# Mutational analysis of a minibinder against a MarR-type protein

The target was an HTH marR-type domain-containing protein from a marine metagenome.

Target sequence: MECGELIKQYLLNLLVVFRKNIRGQKYTLQQILILATIPDKGMDLTSLAEKIGVDNSTVTRLVDGMVRLDLVDKKKSYLDKRITIVSLTEKGDQTSEEIEKKLDIIGEEIFNQISMEHQNDIKESLLSFHWALLKYNNKV

Starting binder sequence: SRRRRLRREAMLRFIDEANEMLAASRREAERLGLSPDAPSINFTEEDYFALYRRIEREVEAAQ

Here is the predicted structure of the unmutated complex.
Amino acid sequence: MECGELIKQYLLNLLVVFRKNIRGQKYTLQQILILATIPDKGMDLTSLAEKIGVDNSTVTRLVDGMVRLDLVDKKKSYLDKRITIVSLTEKGDQTSEEIEKKLDIIGEEIFNQISMEHQNDIKESLLSFHWALLKYNNKV
Amino acid sequence: SRRRRLRREAMLRFIDEANEMLAASRREAERLGLSPDAPSINFTEEDYFALYRRIEREVEAAQ
């Protein structure tokens, strides 16, 4: 029960950190999540929908909007034309790189608030929490 | 940068592998009639940490 309040506080404060550091950018959180999810080789649209927790019609609208912004491309798989592959454009890749640079700086600045002797324990605790999230999200 | 890109791709691979192992573990638990709330079988938190450390070593070796 107290853990649920702690999770809420982390979510709210992470949203504040994120919004302050992307102020002036035109991209939504969903667009940022999509840019962070697509590997260099691209990925199929259905797998993308699953990874960001939306249905196929929703991911299609999001991706089509990002095609119009020149952040991603769509193409049919050569091996199976029923499969749509989404990949980053040069602009999408550059945008993803800039976002990740900001996140690295933010992460470093937050961790520098923690005493040196506790930093490894906190990193392990964050990994344990990430494991718990993956396991929870894998429930049917 | 090349270093950031290598780390990004490695973390995407780590997440994919972890999720595949969790999905396989869930399917096996269902086959055995276990609760979805039961502890993970065949892919534990210790296995997750081992996978993470392996991927990090591979990134460091590739630099």

All structures and binding outcomes described here were predicted by computation, and none was measured experimentally.

## Aspartate 47 to serine

The first variant changed aspartate 47 to serine in the binder's second helix, where the aspartate made no persistent target contact. The mutation was predicted to be deleterious, and the starting design remained the current lead. Ser47 made no lasting contact either, but the binder's Leu22 lost the target's Trp131, and its Asp37 lost a salt bridge to the target's Lys139. Any effect was presumably indirect.

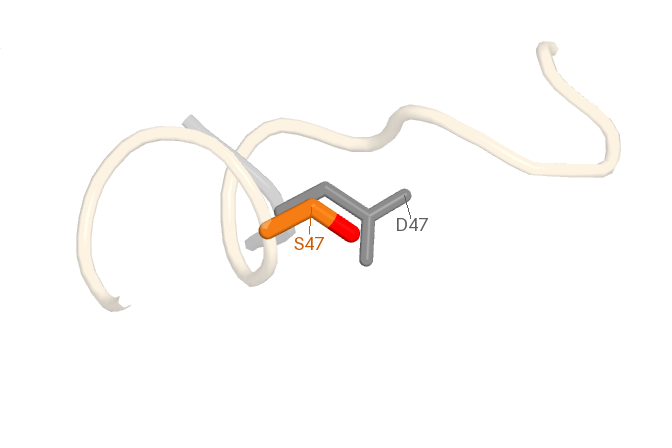
Aspartate 47 to serine, with no target residue near enough to draw; close-ups show old side chains in gray, new ones in orange and target residues in blue. Dashes in these pictures mark polar contacts in a single prediction; a bond that most other predictions lack is treated as absent in the text.

## Asparagine 19 to histidine

Asn19, in the binder's first helix, only grazed the target's Leu134 and Asn138. Mutating it to histidine made the modelled interface deteriorate sharply, and the variant was discarded. His19 hydrogen-bonded to Asn138, but the binder's Arg4, Arg5 and Ala38 each gave up an interaction, suggesting that the larger ring shifted the fit.

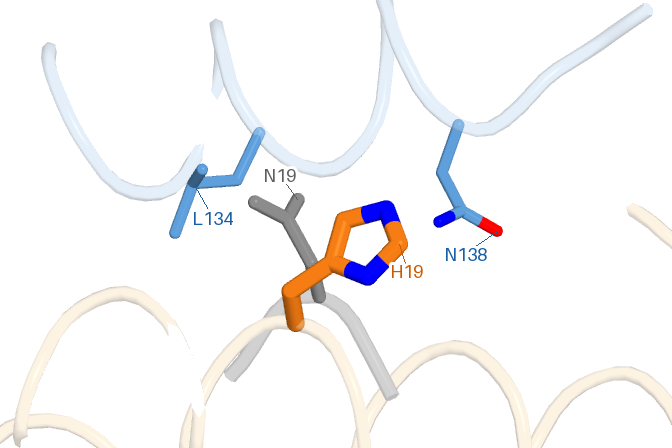
Asparagine 19 to histidine, beside target Leu134 and Asn138.

## Aspartate 37 to tyrosine

In the binder's connecting loop, aspartate 37 to tyrosine replaced a residue salt-bridged to the target's Lys139. The change was predicted to be neutral and was not kept. Tyr37 packed against the same lysine, so ring packing may have compensated for the lost charge pair.

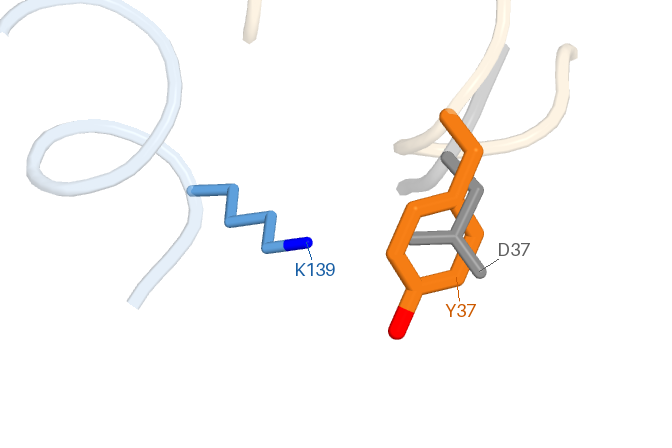
Aspartate 37 to tyrosine, beside target Lys139.

## Arginine 4 to lysine, alanine 23 to leucine, tyrosine 48 to valine

This variant combined arginine 4 to lysine, alanine 23 to leucine and tyrosine 48 to valine. In the first helix, Arg4 formed salt bridges with the target's Glu97 and Asp104, and the Ala23 backbone bonded to its Asn138. In the second, Tyr48 packed against the target's Leu127, His130 and Trp131, hydrogen-bonding to His130 and the Leu127 backbone.

The combination was computed to be highly unfavorable and was dropped. No reliable binding mode emerged. Valine could hardly replace the tyrosine's ring and hydroxyl, but the individual effects could not be separated.

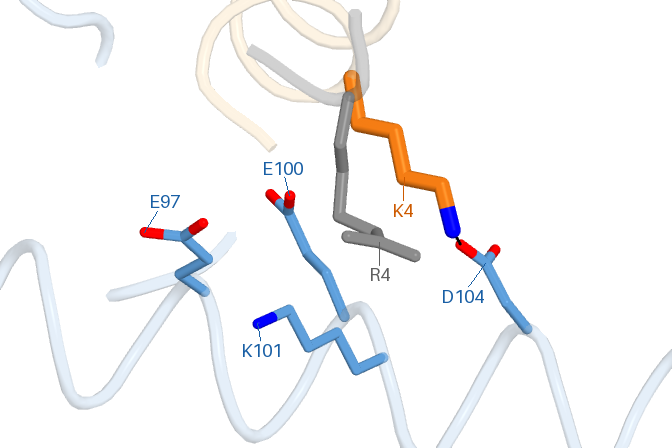
Arginine 4 to lysine, with target Glu97, Glu100, Lys101 and Asp104.

## Phenylalanine 49 to leucine

Phe49, in the binder's second helix, rested on the target's Leu127 and Ser128. Substituting leucine left predicted binding essentially unchanged, and the current lead stood. Leu49 retained only the Leu127 contact, which the binder's Tyr48 lost. A smaller hydrophobic side chain apparently sufficed here.

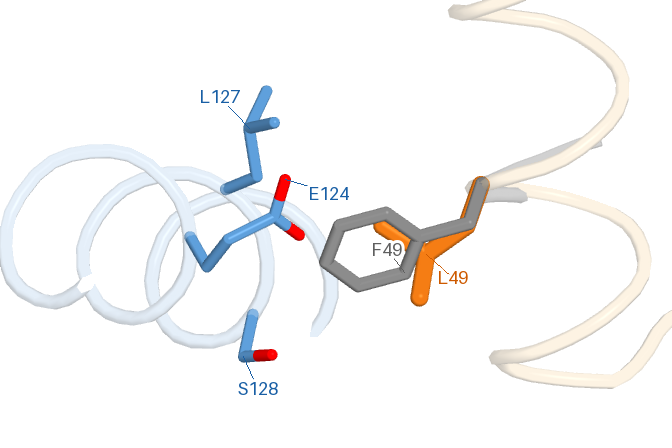
Phenylalanine 49 to leucine, with target Glu124, Leu127 and Ser128.

## Arginine 8 to histidine, leucine 22 to serine, tyrosine 48 to aspartate

Arginine 8 to histidine and leucine 22 to serine, both in the first helix, accompanied tyrosine 48 to aspartate. Arg8 bonded to the backbone of the target's Leu35 and Ile38 and paired with its Asp40 and Glu100. Leu22 packed against the target's Trp131, Leu134, Lys135 and Asn138, while Tyr48 lay against its Leu127, His130 and Trp131.

The variant was predicted to bind far more weakly and was rejected. Its placement was uncertain, plausibly because a polar network and hydrophobic packing were disrupted together.

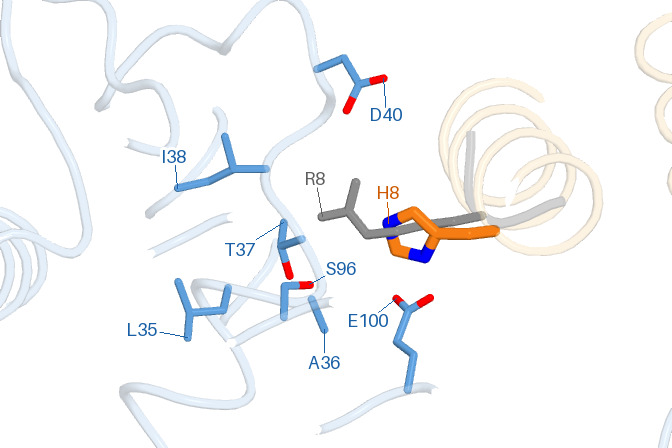
Arginine 8 to histidine, overlaid on the earlier design's pose, with target residues including Leu35, Ile38, Asp40 and Glu100.

## Asparagine 19 to leucine

Asparagine 19 to leucine altered the binder residue lying loosely beside the target's Leu134 and Asn138. The modelled interface deteriorated, so asparagine was retained. Leu19 packed on Asn138 and the binder's Ile15 gained contacts, but its Leu22 lost both Leu134 and Asn138. As with histidine, a bulkier residue seemed to gain its contact at the expense of others.

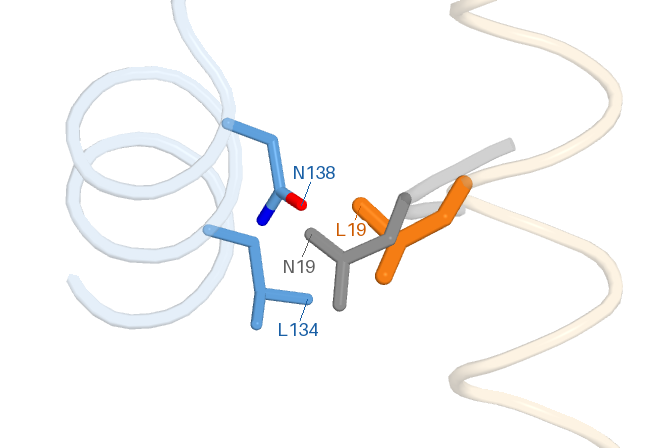
Asparagine 19 to leucine, beside target Leu134 and Asn138.

## Leucine 12 to arginine, isoleucine 15 to threonine, phenylalanine 49 to leucine

Leucine 12 to arginine and isoleucine 15 to threonine, in the first helix, were joined by phenylalanine 49 to leucine. Leu12 packed on the target's Thr37 and Pro39, Ile15 skimmed its Lys51 and His130, and Phe49 touched its Leu127 and Ser128.

Together they were predicted to be strongly deleterious and were not adopted. Arg12 bonded to the backbone of the target's Ala36 and Ile38, while the binder's Arg8 lost its bond to the target's Leu35. Thr15 and Leu49 made little contact. Since Leu49 alone had been tolerated, the first-helix mutations were the likelier cause.

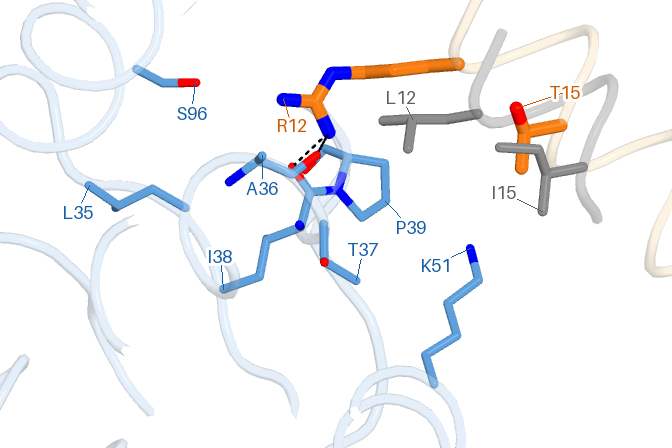
Leucine 12 to arginine and isoleucine 15 to threonine, with target residues including Ala36, Thr37, Ile38, Pro39 and Lys51.

## Alanine 18 to leucine, arginine 26 to lysine, tyrosine 48 to phenylalanine

This variant carried alanine 18 to leucine, arginine 26 to lysine and tyrosine 48 to phenylalanine. In the first helix, Ala18 brushed the target's Leu134, and Arg26 bonded to its Asn138 backbone and packed on its Lys139. Tyr48 hydrogen-bonded to the target's Leu127 and His130.

Predicted binding weakened markedly, leaving the current lead in place. Leu18 packed on Leu134, Lys26 made only marginal contact, and Phe48 touched the target's Leu127 and Trp131 without hydrogen bonds. The missing hydroxyl may have contributed.

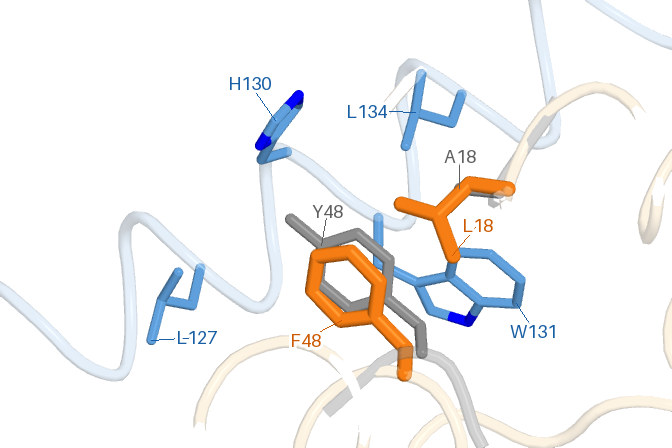
Tyrosine 48 to phenylalanine and alanine 18 to leucine, with target Leu127, His130, Trp131 and Leu134.

## Glutamate 9 to leucine, serine 40 to valine, glutamate 45 to methionine

Glutamate 9 to leucine, serine 40 to valine and glutamate 45 to methionine spanned both binder helices and the loop. Glu9 packed on the target's Pro39 and bonded to its Asp40 backbone, despite the nearby like charge. Ser40 touched the target's Trp131 and Lys135, and Glu45 hydrogen-bonded to its Ser128.

The set was computed to be very unfavorable and was abandoned. No dependable complex was modelled, perhaps because nonpolar side chains could not replace the hydrogen bonds.

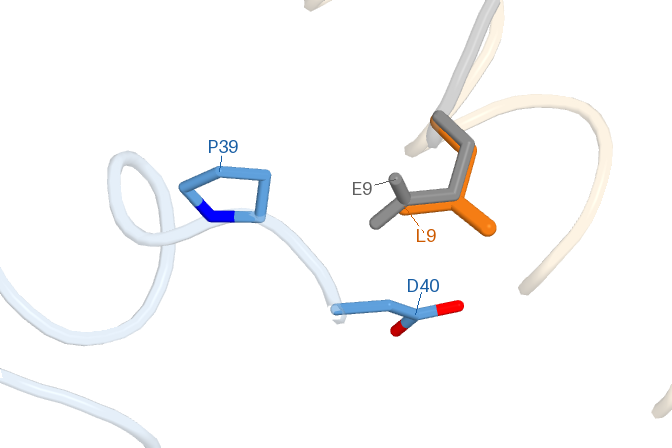
Glutamate 9 to leucine, beside target Pro39 and Asp40.

## Arginine 26 to alanine

Arginine 26 to alanine shortened the binder side chain that contacted the target's Asn138 backbone and Lys139. The modelled interface improved, and this variant became the current lead. Ala26 hardly reached the target, but the binder's Glu30 now packed on the target's Val140, and its Arg8 bonded to the target's Ser96. Removing a positive charge near the target's Lys135 and Lys139 may have relieved repulsion.

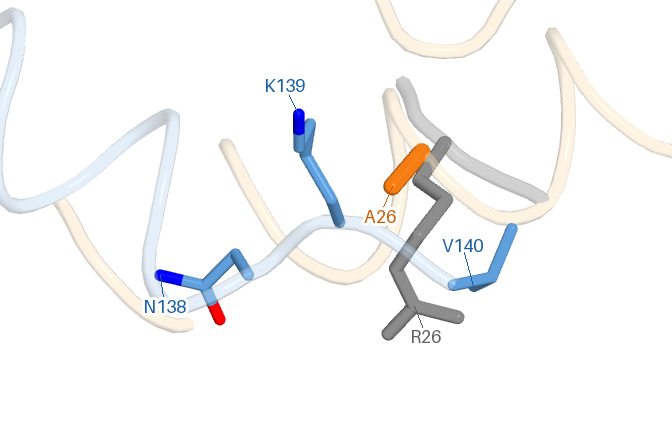
Arginine 26 to alanine, with target Asn138, Lys139 and Val140.

## Alanine 23 to lysine, alanine 26 to phenylalanine, arginine 53 to tryptophan

Alanine 23 to lysine, alanine 26 to phenylalanine and arginine 53 to tryptophan were introduced together. In this lead, both alanines lay loosely against the target's Asn138, while Arg53, in the second helix, paired with its Glu124.

The variant was predicted to bind more tightly and became the current lead, with all three mutations carried forward. Lys23 formed a salt bridge with the target's Glu50, Phe26 packed on its Lys135, Asn138 and Lys139, and Trp53 made no stable contact. An uncharged ring could plausibly cover the lysines' aliphatic portions without repelling them, although credit could not be apportioned.

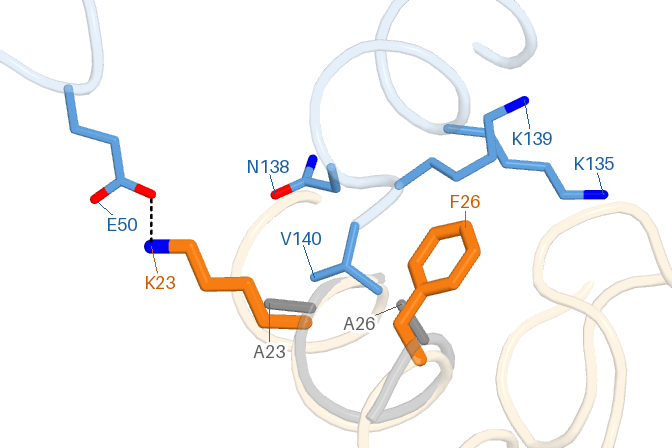
Alanine 26 to phenylalanine and alanine 23 to lysine, with target Glu50, Lys135, Asn138, Lys139 and Val140.

## Tyrosine 52 to proline

Tyr52, in the binder's second helix, packed on the target's Leu127. Its mutation to proline was predicted to be severely deleterious and was discarded. The binder had no well-defined position, probably because proline both removed the ring and disturbed the helix.

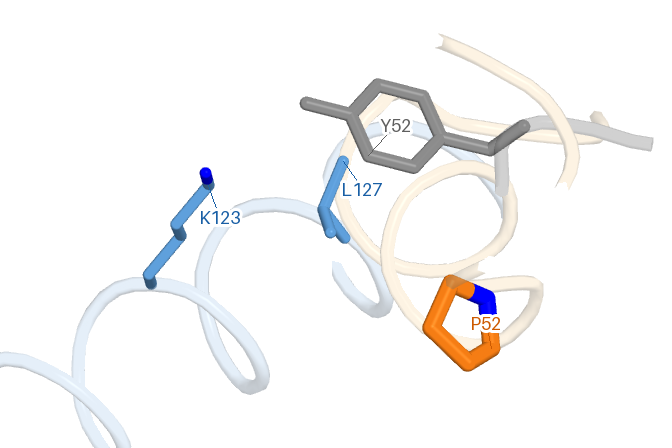
Tyrosine 52 to proline, overlaid on the earlier design's pose, with target Lys123 and Leu127.

## Phenylalanine 26 to tyrosine, alanine 38 to valine, threonine 44 to valine

Phenylalanine 26 to tyrosine was combined with two loop mutations, alanine 38 to valine and threonine 44 to valine. Phe26 covered the target's Lys135, Asn138 and Lys139, whereas Ala38 and Thr44 only grazed its Lys135 and Trp131, respectively.

The result was computed to be unfavorable and was not kept. Tyr26 preserved the packing and added a bond to the Lys135 backbone, but neither valine gained a contact, and the binder's Ser40 lost Trp131. The loop may have accommodated the valines poorly.

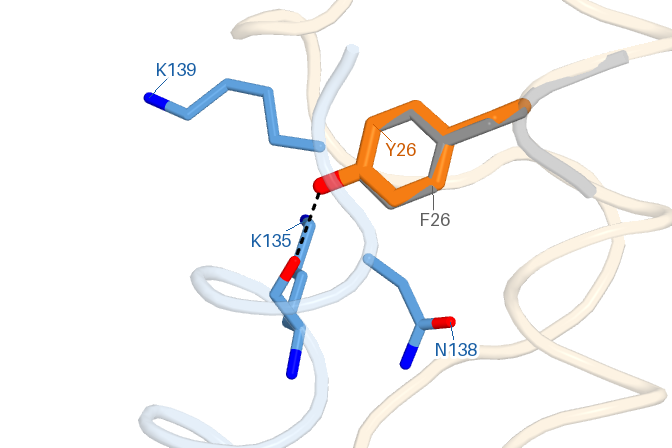
Phenylalanine 26 to tyrosine, with target Lys135, Asn138 and Lys139.

## Lysine 23 to valine

Lysine 23 to valine replaced the binder's salt-bridge partner for the target's Glu50. Weaker binding was predicted, so lysine stayed. Val23 merely brushed the target's Asn138, and no other contacts changed, suggesting that the salt bridge was useful.

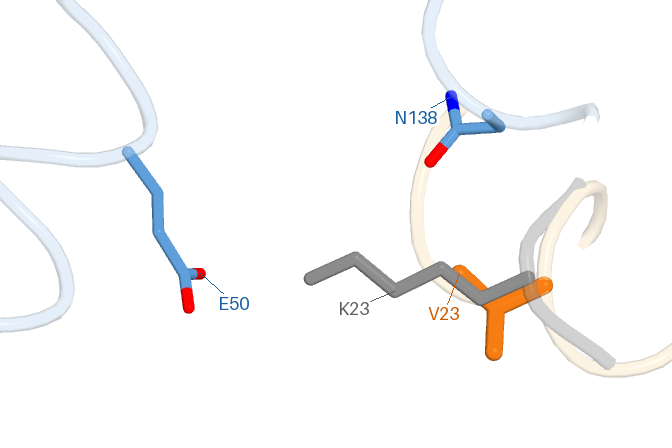
Lysine 23 to valine, with target Glu50 and Asn138.

## Glutamate 45 to tyrosine, tyrosine 48 to tryptophan, tyrosine 52 to aspartate

The second helix received glutamate 45 to tyrosine, tyrosine 48 to tryptophan and tyrosine 52 to aspartate. Glu45 bonded to the target's Ser128, Tyr48 engaged its Leu127, His130 and Trp131, and Tyr52 also rested on Leu127.

The modelled interface deteriorated greatly, and the current lead was unchanged. No trustworthy pose remained. Crowding from larger rings and a charge beside Leu127 were both possible causes.

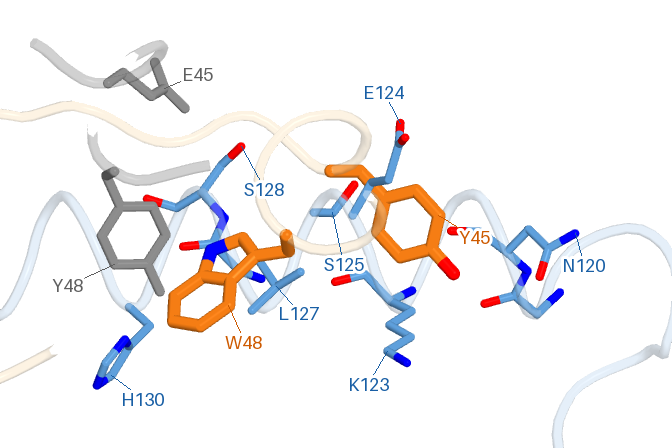
Tyrosine 48 to tryptophan and glutamate 45 to tyrosine, overlaid on the earlier design's pose, with target residues including Glu124, Leu127, Ser128 and His130.

## Leucine 12 to glutamine, aspartate 16 to tyrosine, glutamate 45 to tyrosine

Leucine 12 to glutamine and aspartate 16 to tyrosine, in the first helix, accompanied glutamate 45 to tyrosine. The original residues respectively packed on the target's Thr37 and Pro39, paired with its Lys51, and bonded to its Ser128.

This combination was predicted to be deleterious and was rejected. Gln12 bonded to the target's Asp40 but left Thr37, Tyr16 lost the salt bridge, and Tyr45 kept the Ser128 bond. The binder's Arg8 lost its bonds to the target backbone, hinting that polar replacements for Leu12 unsettled this neighbor.

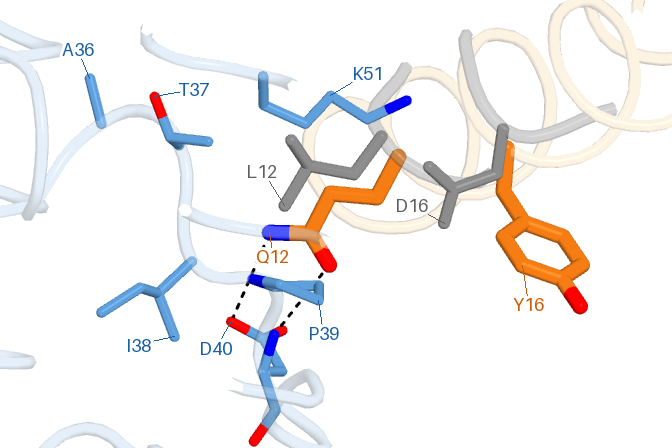
Leucine 12 to glutamine and aspartate 16 to tyrosine, with target residues including Thr37, Pro39, Asp40 and Lys51.

## Arginine 8 to glutamine

The binder's Arg8 linked the backbone of the target's Leu35 and Ile38 with its acidic Asp40 and Glu100. Mutating it to glutamine was computed to be unfavorable, and arginine was retained. Gln8 bonded to the target's Ser96 and packed on Glu100, but evidently lacked the reach and charge to sustain the network.

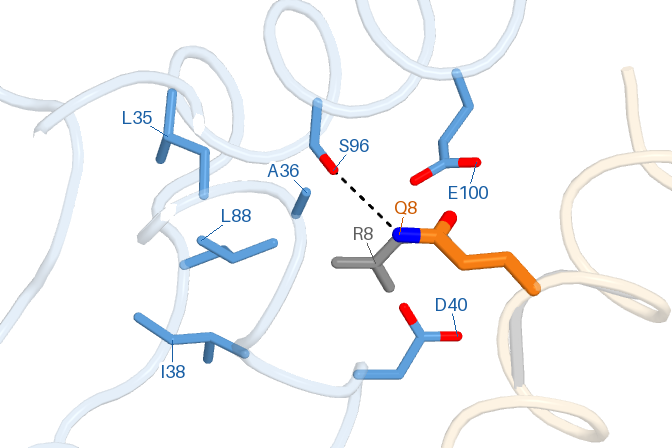
Arginine 8 to glutamine, with target residues including Leu35, Ile38, Asp40, Ser96 and Glu100.

## Leucine 12 to methionine, alanine 38 to asparagine, tyrosine 48 to phenylalanine

This variant combined leucine 12 to methionine, alanine 38 to asparagine and tyrosine 48 to phenylalanine. Leu12 packed on the target's Thr37 and Pro39, Ala38 skimmed its Lys135, and Tyr48 bonded to its Leu127 and His130.

It was predicted to bind much more weakly and was discarded. Met12 preserved the packing, and Asn38 made no steady contact. Phe48 packed broadly but formed no hydrogen bonds, and the binder's Ser40 lost the target's Trp131. Both losses had also occurred in the earlier Phe48 variant, implicating the hydroxyl without isolating it.

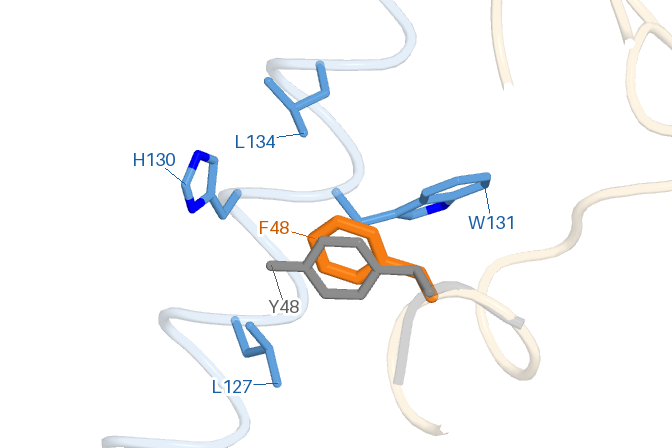
Tyrosine 48 to phenylalanine, with target Leu127, His130, Trp131 and Leu134.

## The final design and the target's preferences

The best design differed from the start by alanine 23 to lysine, arginine 26 to phenylalanine and arginine 53 to tryptophan. It was predicted to bind more tightly than the starting design, with a confidently modelled interface.

Final binder sequence: SRRRRLRREAMLRFIDEANEMLKASFREAERLGLSPDAPSINFTEEDYFALYWRIEREVEAAQ

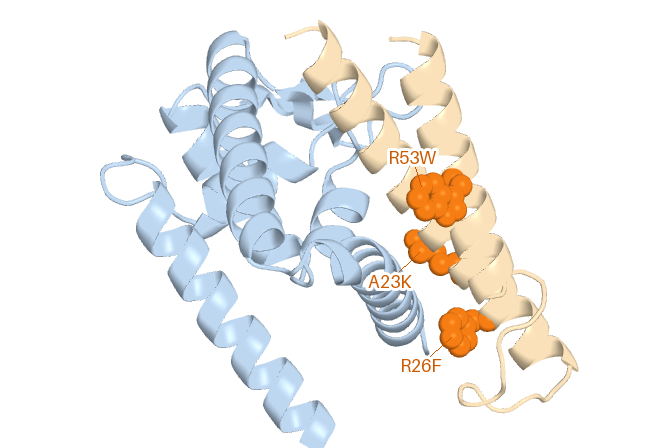
The final complex, with the target in pale blue, the binder in pale orange and side chains differing from the start as orange spheres.

The predictions favored a binder that engaged two kinds of surface. At the acidic one, they favored arginine at binder position 8, reaching the target's Asp40, Glu100 and nearby backbone. Arg4 and Arg5 supplied further salt bridges, and Leu12 covered the target's Thr37 and Pro39. Nearby, a positive charge at position 23 suited the target's Glu50, while the binder's Asp16 complemented the target's Lys51.

On the target helix bearing Leu127, Trp131 and Leu134, the predictions favored hydrophobic packing by the binder's Leu22, Tyr48 and Tyr52. Every variant that replaced Tyr48 fared much worse, though always alongside other mutations. Near the target's Lys135 and Lys139, position 26 did better with alanine than arginine, and the best design carried phenylalanine there. Position 37 tolerated tyrosine, and position 49 tolerated leucine.

The predictions disfavored bulkier residues at binder position 19, proline within the second helix and, less certainly, polar replacements for Leu12. They also argued against assuming that residues without target contacts, such as Asp47, could be changed freely, or that a new hydrogen bond would compensate for disturbing established ones.